Fitting a nanobody to a putative pre-16S rRNA nuclease

This site on a putative pre-16S rRNA nuclease from the Parcubacteria group mixes nonpolar side chains with charged residues and strand backbone. A binder must cover the former without leaving the polar groups it buries short of partners. All structures and binding effects described here are computed, and none is measured.

Target: MSKYLGIDYGDKRIGIAISDEEGRFAFPRDVVLNEQGKLQECLDKIIEKENISAIIVGLPLNFRMKDTAQTTKVRRFGKFLQEKFHKEVIFENEILSTKESERFGGSTKEMIDASSAALILQSYLSRLK

Starting nanobody: QVQLQESGGGLVQPGGSLRLSCSASGSLAKFVMVGWYRQALGKQRELVANILGNRFSQYIDSVKGRFTISRDNAKNMVYLQMNSLKPEDTAVYFCNAMRLIGHWYSRSTHYWGQGTQVTVSS

Structure prediction before any mutation:
Amino acid sequence: MSKYLGIDYGDKRIGIAISDEEGRFAFPRDVVLNEQGKLQECLDKIIEKENISAIIVGLPLNFRMKDTAQTTKVRRFGKFLQEKFHKEVIFENEILSTKESERFGGSTKEMIDASSAALILQSYLSRLK
Amino acid sequence: QVQLQESGGGLVQPGGSLRLSCSASGSLAKFVMVGWYRQALGKQRELVANILGNRFSQYIDSVKGRFTISRDNAKNMVYLQMNSLKPEDTAVYFCNAMRLIGHWYSRSTHYWGQGTQVTVSS
């Protein structure tokens, strides 16, 4: 009985998803501005309320599986999460282009961000089975 | 406030098919996730299938290959095509849609239909 948290890190907004209690399915949960106080407040509430096993963070690699400048920011963010919340942080490799993220088509930026967080988390959960 | 209304339930023989429809009173395109849940007598409501965004569909193992979920944002409809129905599929089926609501940051809000009965018996 443990839930997983999924995070799509962005410079302006962060998408957040959460799993069911059995760790089978990911659901979009929040989109929050990437402002230190607001993000931390949101995560504090989620982690206080839910029994989180691990935090899954999308790692945006290029199609050759190499780090980008954004990848470096995401790794730093993951270290912050591990140190602040004392939870295992797992990176899920994202080889999806921006266009594939936009295949949610006609969606708002919030819908895209939350959907991406859920997709990242779902990809991880599917590998656990 | 969005209202969801299911239709298409009924009595069917094992091996038969039904297509459930869910009509939304507002723009379905605003919903980040749509899905179908079911509740059998004496059991808790369980997920059957959902669509994340417009195209990423997921199913519980017991319905994979038999059920197909789809959404039509232009018509504000969600569908569940149910083939090869079994007695264990008997339940009330609920449409669910989820959107993000908020000004400074968005939080998920779920909307539910009233349910439609599906009964599979000989």
């Amino acid at each position: 009985m443990s839930k997983y948290l999924g995070i799509d890190y962005g410079d302006k907004r962060i998408g957040i998803a959460i799993s069911d209690e059995e760790g089978r399915f990911a659901f979009p949960r929040d989109v929050v501005l990437n402002e230190q106080g607001k993000l931390q407040e949101c995560l504090d509430k989620i982690i206080e309320k839910e029994n989180i096993s691990a935090i899954i963070v999308g790692l945006p690699l290029n199609f050759r599986m190499k780090d980008t400048a954004q990848t470096t920011k995401v790794r730093r963010f993951g270290k912050f999460l591990q140190e602040k919340f004392h939870k295992e942080v797992i990176f899920e490799n994202e080889i999806l282009s921006t266009k594939e993220s936009e295949r949610f088509g006609g969606s708002t930026k919030e819908m895209i961000d939350a959907s991406s967080a859920a997709l990242i988390l779902q990809s991880y959960l599917s590998r656990l089975k | 406030q969005v209202q969801l209304q299911e239709s298409g339930g009924g009595l069917v023989q094992p091996g038969g098919s039904l297509r459930l429809s869910c009509s939304a009173s507002g723009s379905l395109a605003k919903f980040v996730m749509v899905g179908w849940y079911r509740q059998a007598l004496g059991k808790q409501r369980e997920l059957v299938a959902n669509i994340l965004g417009n195209r990423f569909s997921q199913y519980i193992d017991s319905v994979k290959g038999r059920f197909t979920i789809s959404r039509d944002n232009a018509k504000n409809m969600v569908y569940l095509q149910m083939n090869s129905l079994k007695p264990e599929d008997t339940a009330v089926y609920f449409c669910n849609a989820m959107r993000l609501i908020g000004h400074w940051y968005s939080r998920s809000t779920h909307y539910w239909g009233q349910g439609t009965q599906v009964t599979v018996s000989s």

Numbering is sequential along each chain, without an antibody scheme. Mutations are always in the binder, and each design is built on the running best, initially the starting nanobody.

The first design combines L52I, M98F and L100D. In CDR2, Leu52 rests on target Pro28, Ser115, Ala118 and Leu119; in CDR3, Met98 meets target Pro28 and Leu100 target Glu110. The variant is dropped, with far worse predicted binding. No reliable complex emerges, so the cause cannot be assigned.

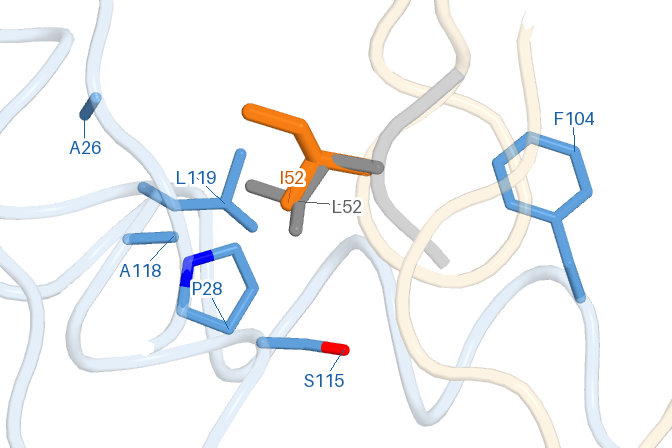
L52I, with the old side chain gray, the new one orange, and target residues including Pro28, Ser115 and Leu119 blue. Here and below, any dashes link polar atoms that lie close in one sampled model; only those that persist from model to model count as bonds in the text.

L52I next accompanies M98D and R107P. Binder Leu52 and Met98 both touch target Pro28, while Arg107 grazes target Arg29 and Asp30. These mutations push predicted binding sharply downward, leaving no dependable pose. The shared isoleucine, which branches nearer the backbone than leucine, is one suspect.

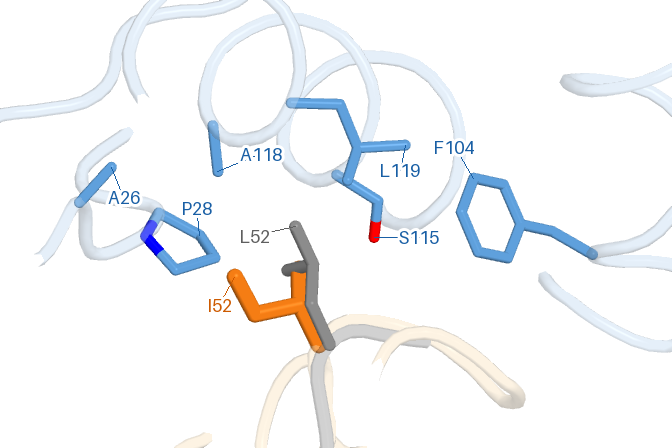
L52I among target Pro28, Ala118 and Leu119.

F31M, F56V and S106G span all three loops. Binder Phe31 brushes target Met111, Phe56 covers target Leu119, and Ser106 pairs its backbone with target Val31. Where these mutations are made, modelled affinity falls steeply. The pose is uncertain, but valine may cover too little, and glycine may loosen the pairing.

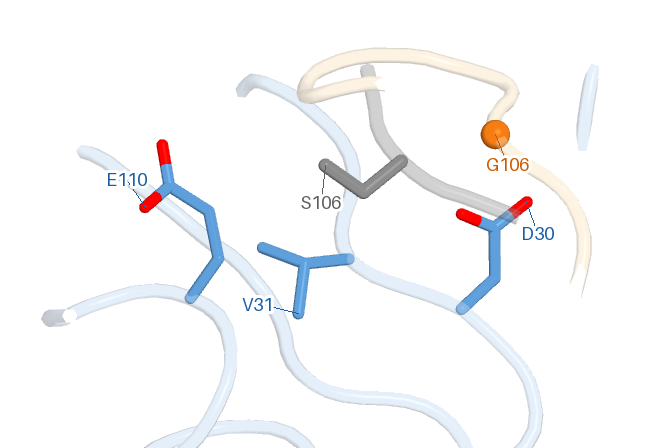
S106G beside target Asp30, Val31 and Glu110.

Another design carries M33Q, L52R and S108T. Binder Met33 lies against target Phe27 and Pro28, Leu52 shares that proline, and Ser108 makes a backbone hydrogen bond with target Arg29. Relative to the running best, it is expected to bind far worse. No convincing arrangement is found; polar groups may be costly on this nonpolar patch.

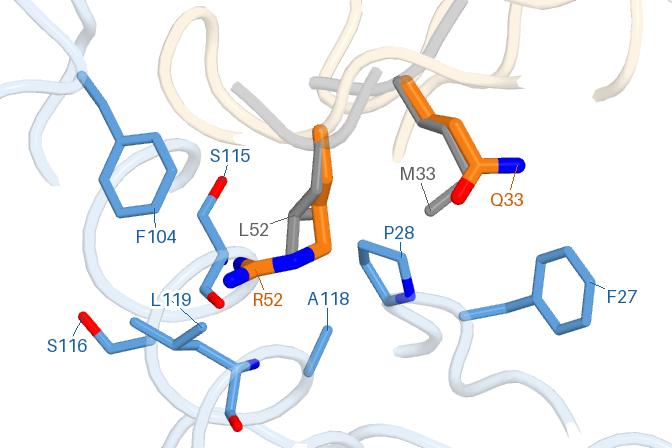
L52R and M33Q laid onto the earlier pose, near target Phe27, Pro28 and Leu119.

L52R is then joined by N54S and S108W. Besides the contacts of Leu52 and Ser108, this involves binder Asn54, which hydrogen-bonds to the backbone of target Phe104 and Gly105. In the calculation, the set appears to compromise binding severely. With no credible pose, arginine's charge and tryptophan's bulk remain only possible causes.

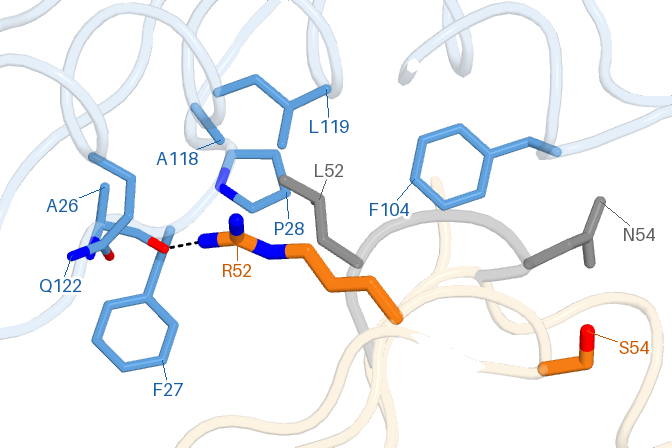
L52R and N54S with target Pro28, Phe104 and Leu119.

K30M, L52Y and S108N alter binder Lys30, which skims target Met111, along with Leu52 on target Pro28 and Ser108 on target Arg29. This variant is discarded, as it is predicted to bind far worse. Its placement is unresolved, though tyrosine may be too large for leucine's space.

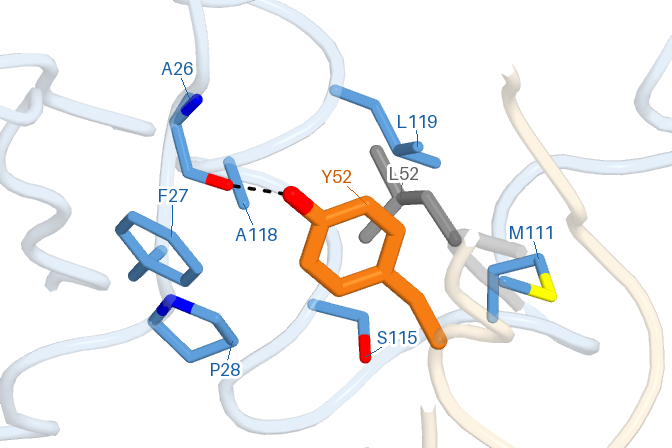
L52Y near target Pro28, Ser115 and Leu119.

The next design makes V32I, N54T and W104Y. Binder Val32 touches target Pro28, Met111 and Ser115, Asn54 bonds to target backbone, and Trp104 hardly reaches target Leu33. Together they push predicted binding upward, and all three enter the running best. Ile32 adds target Ala114, Thr54 trades its hydrogen bonds for packing against target Phe104, and Tyr104 rests on target Leu33 and pairs with its backbone. Fuller packing and longer strand pairing could both contribute.

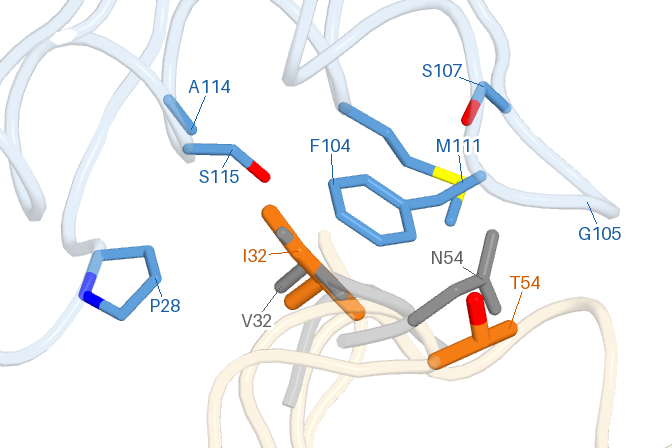
V32I and N54T with target Pro28, Phe104, Met111 and Ala114.

L52F, L100I and S106A follow. Binder Leu52 now touches target Pro28, Ser115 and Leu119, Leu100 meets target Glu110 and Ala114, and Ser106 pairs with target Val31. With these mutations, computed affinity drops a long way. Phe52 adds target Phe104 and Ala118, Ile100 exchanges target Glu110 for Pro28, and Ala106 keeps its pairing. Binder Met33 loses target Pro28, so the extra contacts may reflect crowding.

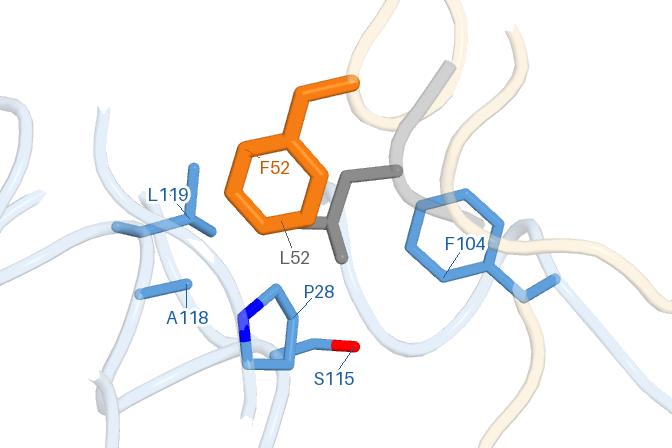
L52F among target Pro28, Phe104, Ala118 and Leu119.

Y105D, S106T and S108Y all lie in CDR3. Binder Tyr105 hydrogen-bonds to target Asp30 and touches target Val32 and Cys42, while the serines pair with the target strand. Against the running best, predicted binding is far weaker. No trustworthy pose results; the new aspartate might repel target Asp30, or the larger residues might disturb pairing.

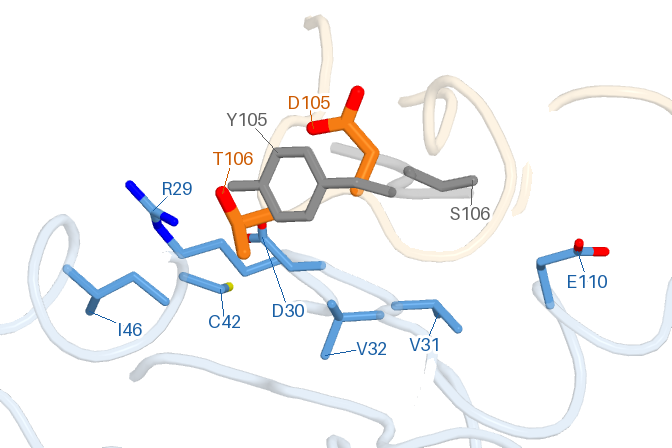
S106T and Y105D laid onto the earlier pose, by target Asp30, Val31 and Val32.

M33F, Y104V and Y105H replace the methionine on target Phe27 and Pro28 and the tyrosines on target Leu33 and Asp30. In the model they appear neutral, and the running best stands. The pose shifts: Phe33 keeps only target Phe27, Val104 touches target Leu33 without the backbone bond, and His105 pairs with target Val31. Binder Ile32 leaves target Pro28 and Ala114 for Phe104 and Leu119, so gains may offset losses.

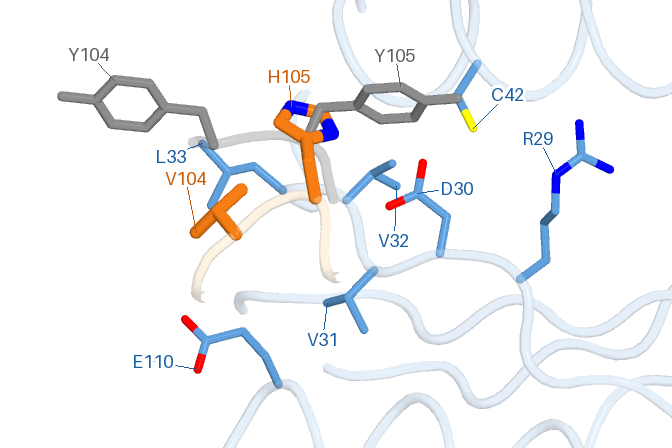
Y105H and Y104V along target Asp30, Val31, Val32 and Leu33.

T54E, L100Y and Y104H change residues that touch, respectively, target Phe104, Glu110 and Ala114, and Leu33. The variant is set aside, with far worse computed binding. Glu54 forms a salt bridge with target Arg103 and Tyr100 bonds to the backbone of target Asp30, but His104 has no stable partner. Binder Ile32 also loses target Ala114. The new polar bonds apparently fail to repay lost packing.

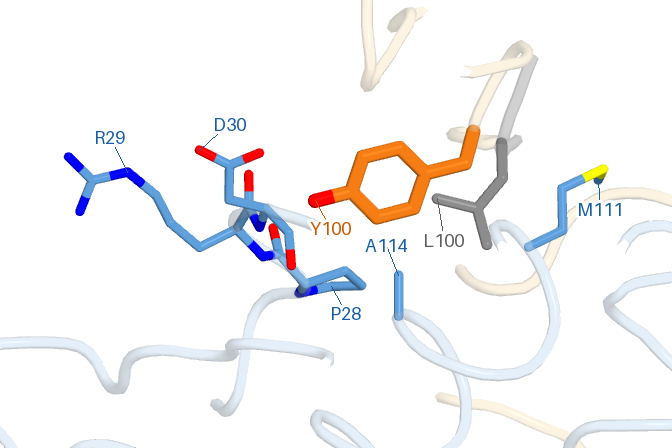
L100Y, with the old binder laid onto the new pose, near target Arg29, Asp30 and Ala114.

L52A, Y105H and S106T affect the leucine on target Pro28, the tyrosine on target Asp30 and the serine paired with target Val31. They drive predicted binding steeply downward, and no clear pose remains. Since His105 occurs in a neutral design, suspicion falls more on the small alanine or the branched threonine.

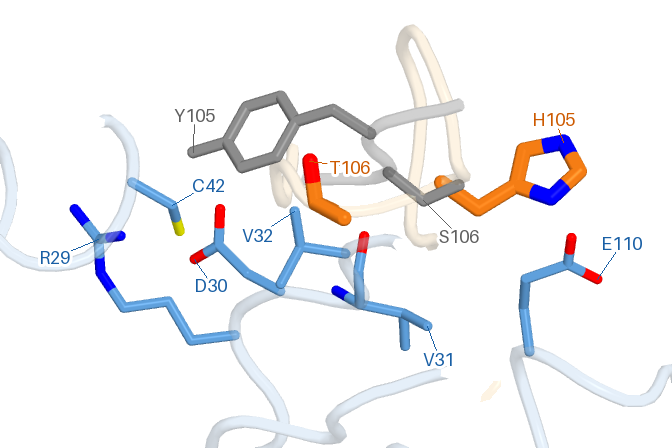
Y105H and S106T laid onto the earlier pose, beside target Asp30, Val31 and Val32.

Next come A29L, I32Y and S108K. Binder Ala29 grazes target Met111, Ile32 sits between target Pro28 and a helix, and Ser108 bonds to target Arg29. Where these are made, expected affinity plunges. The complex is poorly defined, but tyrosine may overfill its space, and lysine may repel the target arginine.

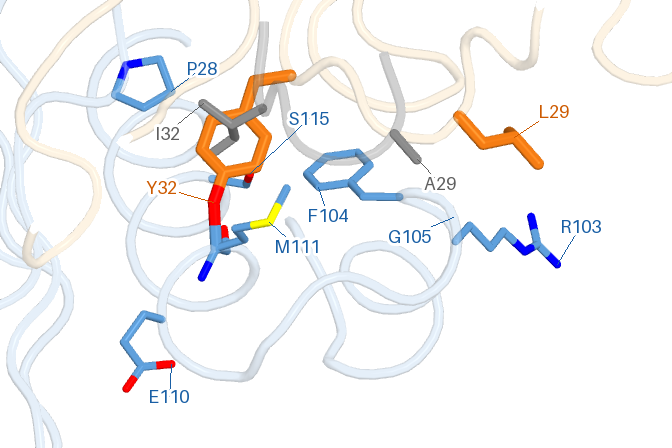
I32Y and A29L near target Pro28, Met111 and Ser115.

M98Q, Y105G and R107G return to CDR3. Binder Met98 touches target Pro28, Tyr105 covers target Asp30, Val32 and Cys42, and Arg107 forms a salt bridge with target Asp30 while lying near target Arg29. Relative to the running best, this design is predicted to bind better, and it takes over. Gln98 hydrogen-bonds to the backbone of target Pro28, and the backbones of binder residues 105 to 107 bond to target Asp30. Gly105 replaces Ser106 as the partner of target Val31, while Ser108 loses its backbone pairing. The glycines may let the loop curl around the aspartate while removing repulsion between arginines.

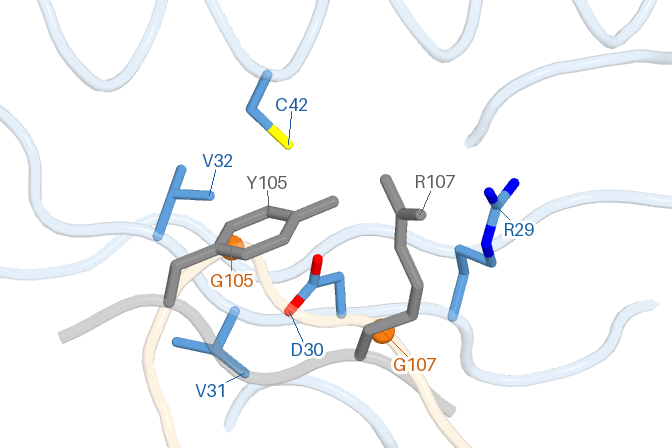
Y105G and R107G beside target Arg29, Asp30 and Val31.

F31M, G53F and T54P alter residues that now only brush target Met111, Glu102 and Phe104, respectively. By the calculation, they appear to boost binding, and all are carried forward. Phe53 lies against target Met111 and its backbone bonds to target Ser115. Met31 stays peripheral, Pro54 has no lasting contact, and binder Gln58 loses its hydrogen bond to target Gln122. The new ring plausibly helps, though proline may also stiffen the loop.

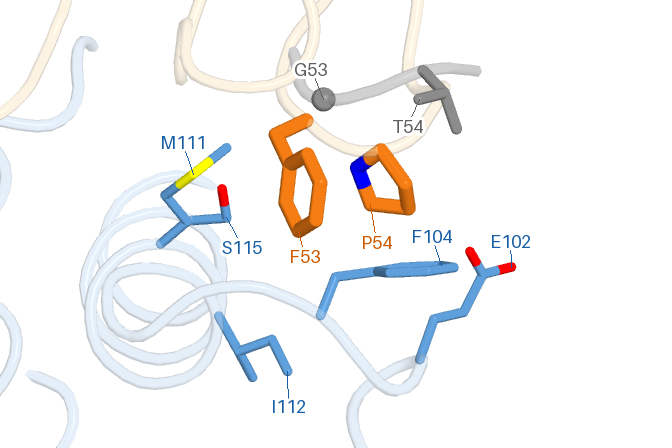
G53F and T54P with target Phe104, Met111 and Ser115.

A29Y, Y104G and G107R are tried together. Binder Ala29 skims target Met111, Tyr104 now spans target Arg13, Val31, Val32, Leu33 and Glu110, and Gly107 bonds to target Asp30. The variant is dropped because predicted binding is worse. Tyr29 remains marginal, and the backbone bonds to target Asp30 move to binder His103 and Gly104. Arg107 gains a salt bridge with target Glu50 but approaches target Arg29. Lost aromatic packing and renewed repulsion are both plausible costs.

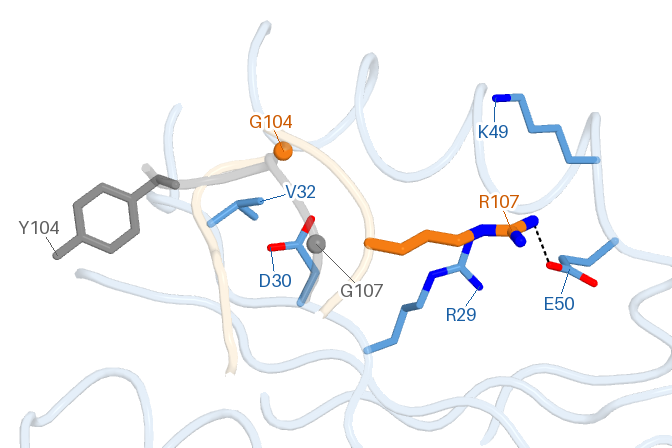
Y104G and G107R, with the old binder laid onto the new pose, near target Arg29, Asp30 and Glu50.

Another design makes K30A, L100N and S106Y. Binder Lys30 lightly meets target Met111, Leu100 lies on target Glu110, Met111 and Ala114, and the Ser106 backbone bonds to target Asp30. The mutations push modelled binding far downward and are not kept. Ala30 and Tyr106 preserve the old contacts, but Asn100 retains only target Ala114, and binder Tyr104 loses target Arg13, Val31 and Glu110. Leucine may therefore support the neighbouring packing as well as its own.

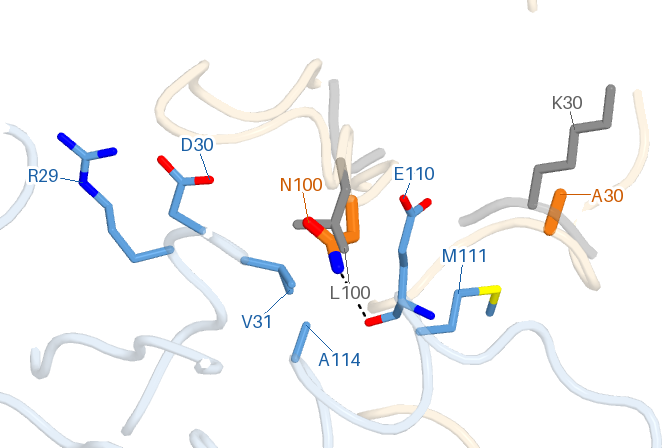
L100N and K30A near target Glu110, Met111 and Ala114.

The best design overall carries F31M, V32I, G53F, N54P, M98Q, W104Y, Y105G and R107G. It is predicted to bind far better than the start, with a confidently modelled interface.

Final nanobody: QVQLQESGGGLVQPGGSLRLSCSASGSLAKMIMVGWYRQALGKQRELVANILFPRFSQYIDSVKGRFTISRDNAKNMVYLQMNSLKPEDTAVYFCNAQRLIGHYGSGSTHYWGQGTQVTVSS

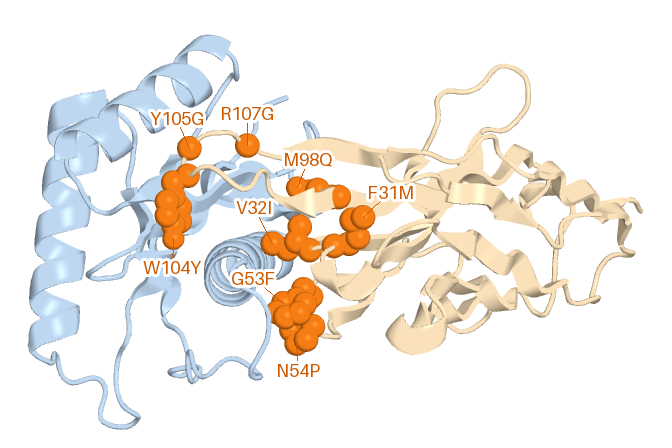
The final complex, with the target pale blue, the binder pale orange and side chains that differ from the start as orange spheres.

The predictions favor closely fitted nonpolar side chains over target Pro28 and the helix from Met111 to Leu119, supplied by binder Ile32, Met33, Leu52, Phe53, Phe56 and Leu100. In the framework, Leu47, Gln58 and Ile60 cover target Phe25, and Asp61 forms a salt bridge with target Lys129. Along the target strand, they favor a hydrogen-bonding Gln98, an aromatic Tyr104 and a small, flexible Gly105-Ser106-Gly107 segment that offers its backbone to target Asp30.

They disfavor replacing binder Leu52, Leu100, Ser106 or Ser108, since every design that does so fares far worse, even with similar side chains. A large ring at binder position 32 and positive charge near target Arg29 also look best avoided. Because the mutations always come in groups, each preference remains an inference about its position.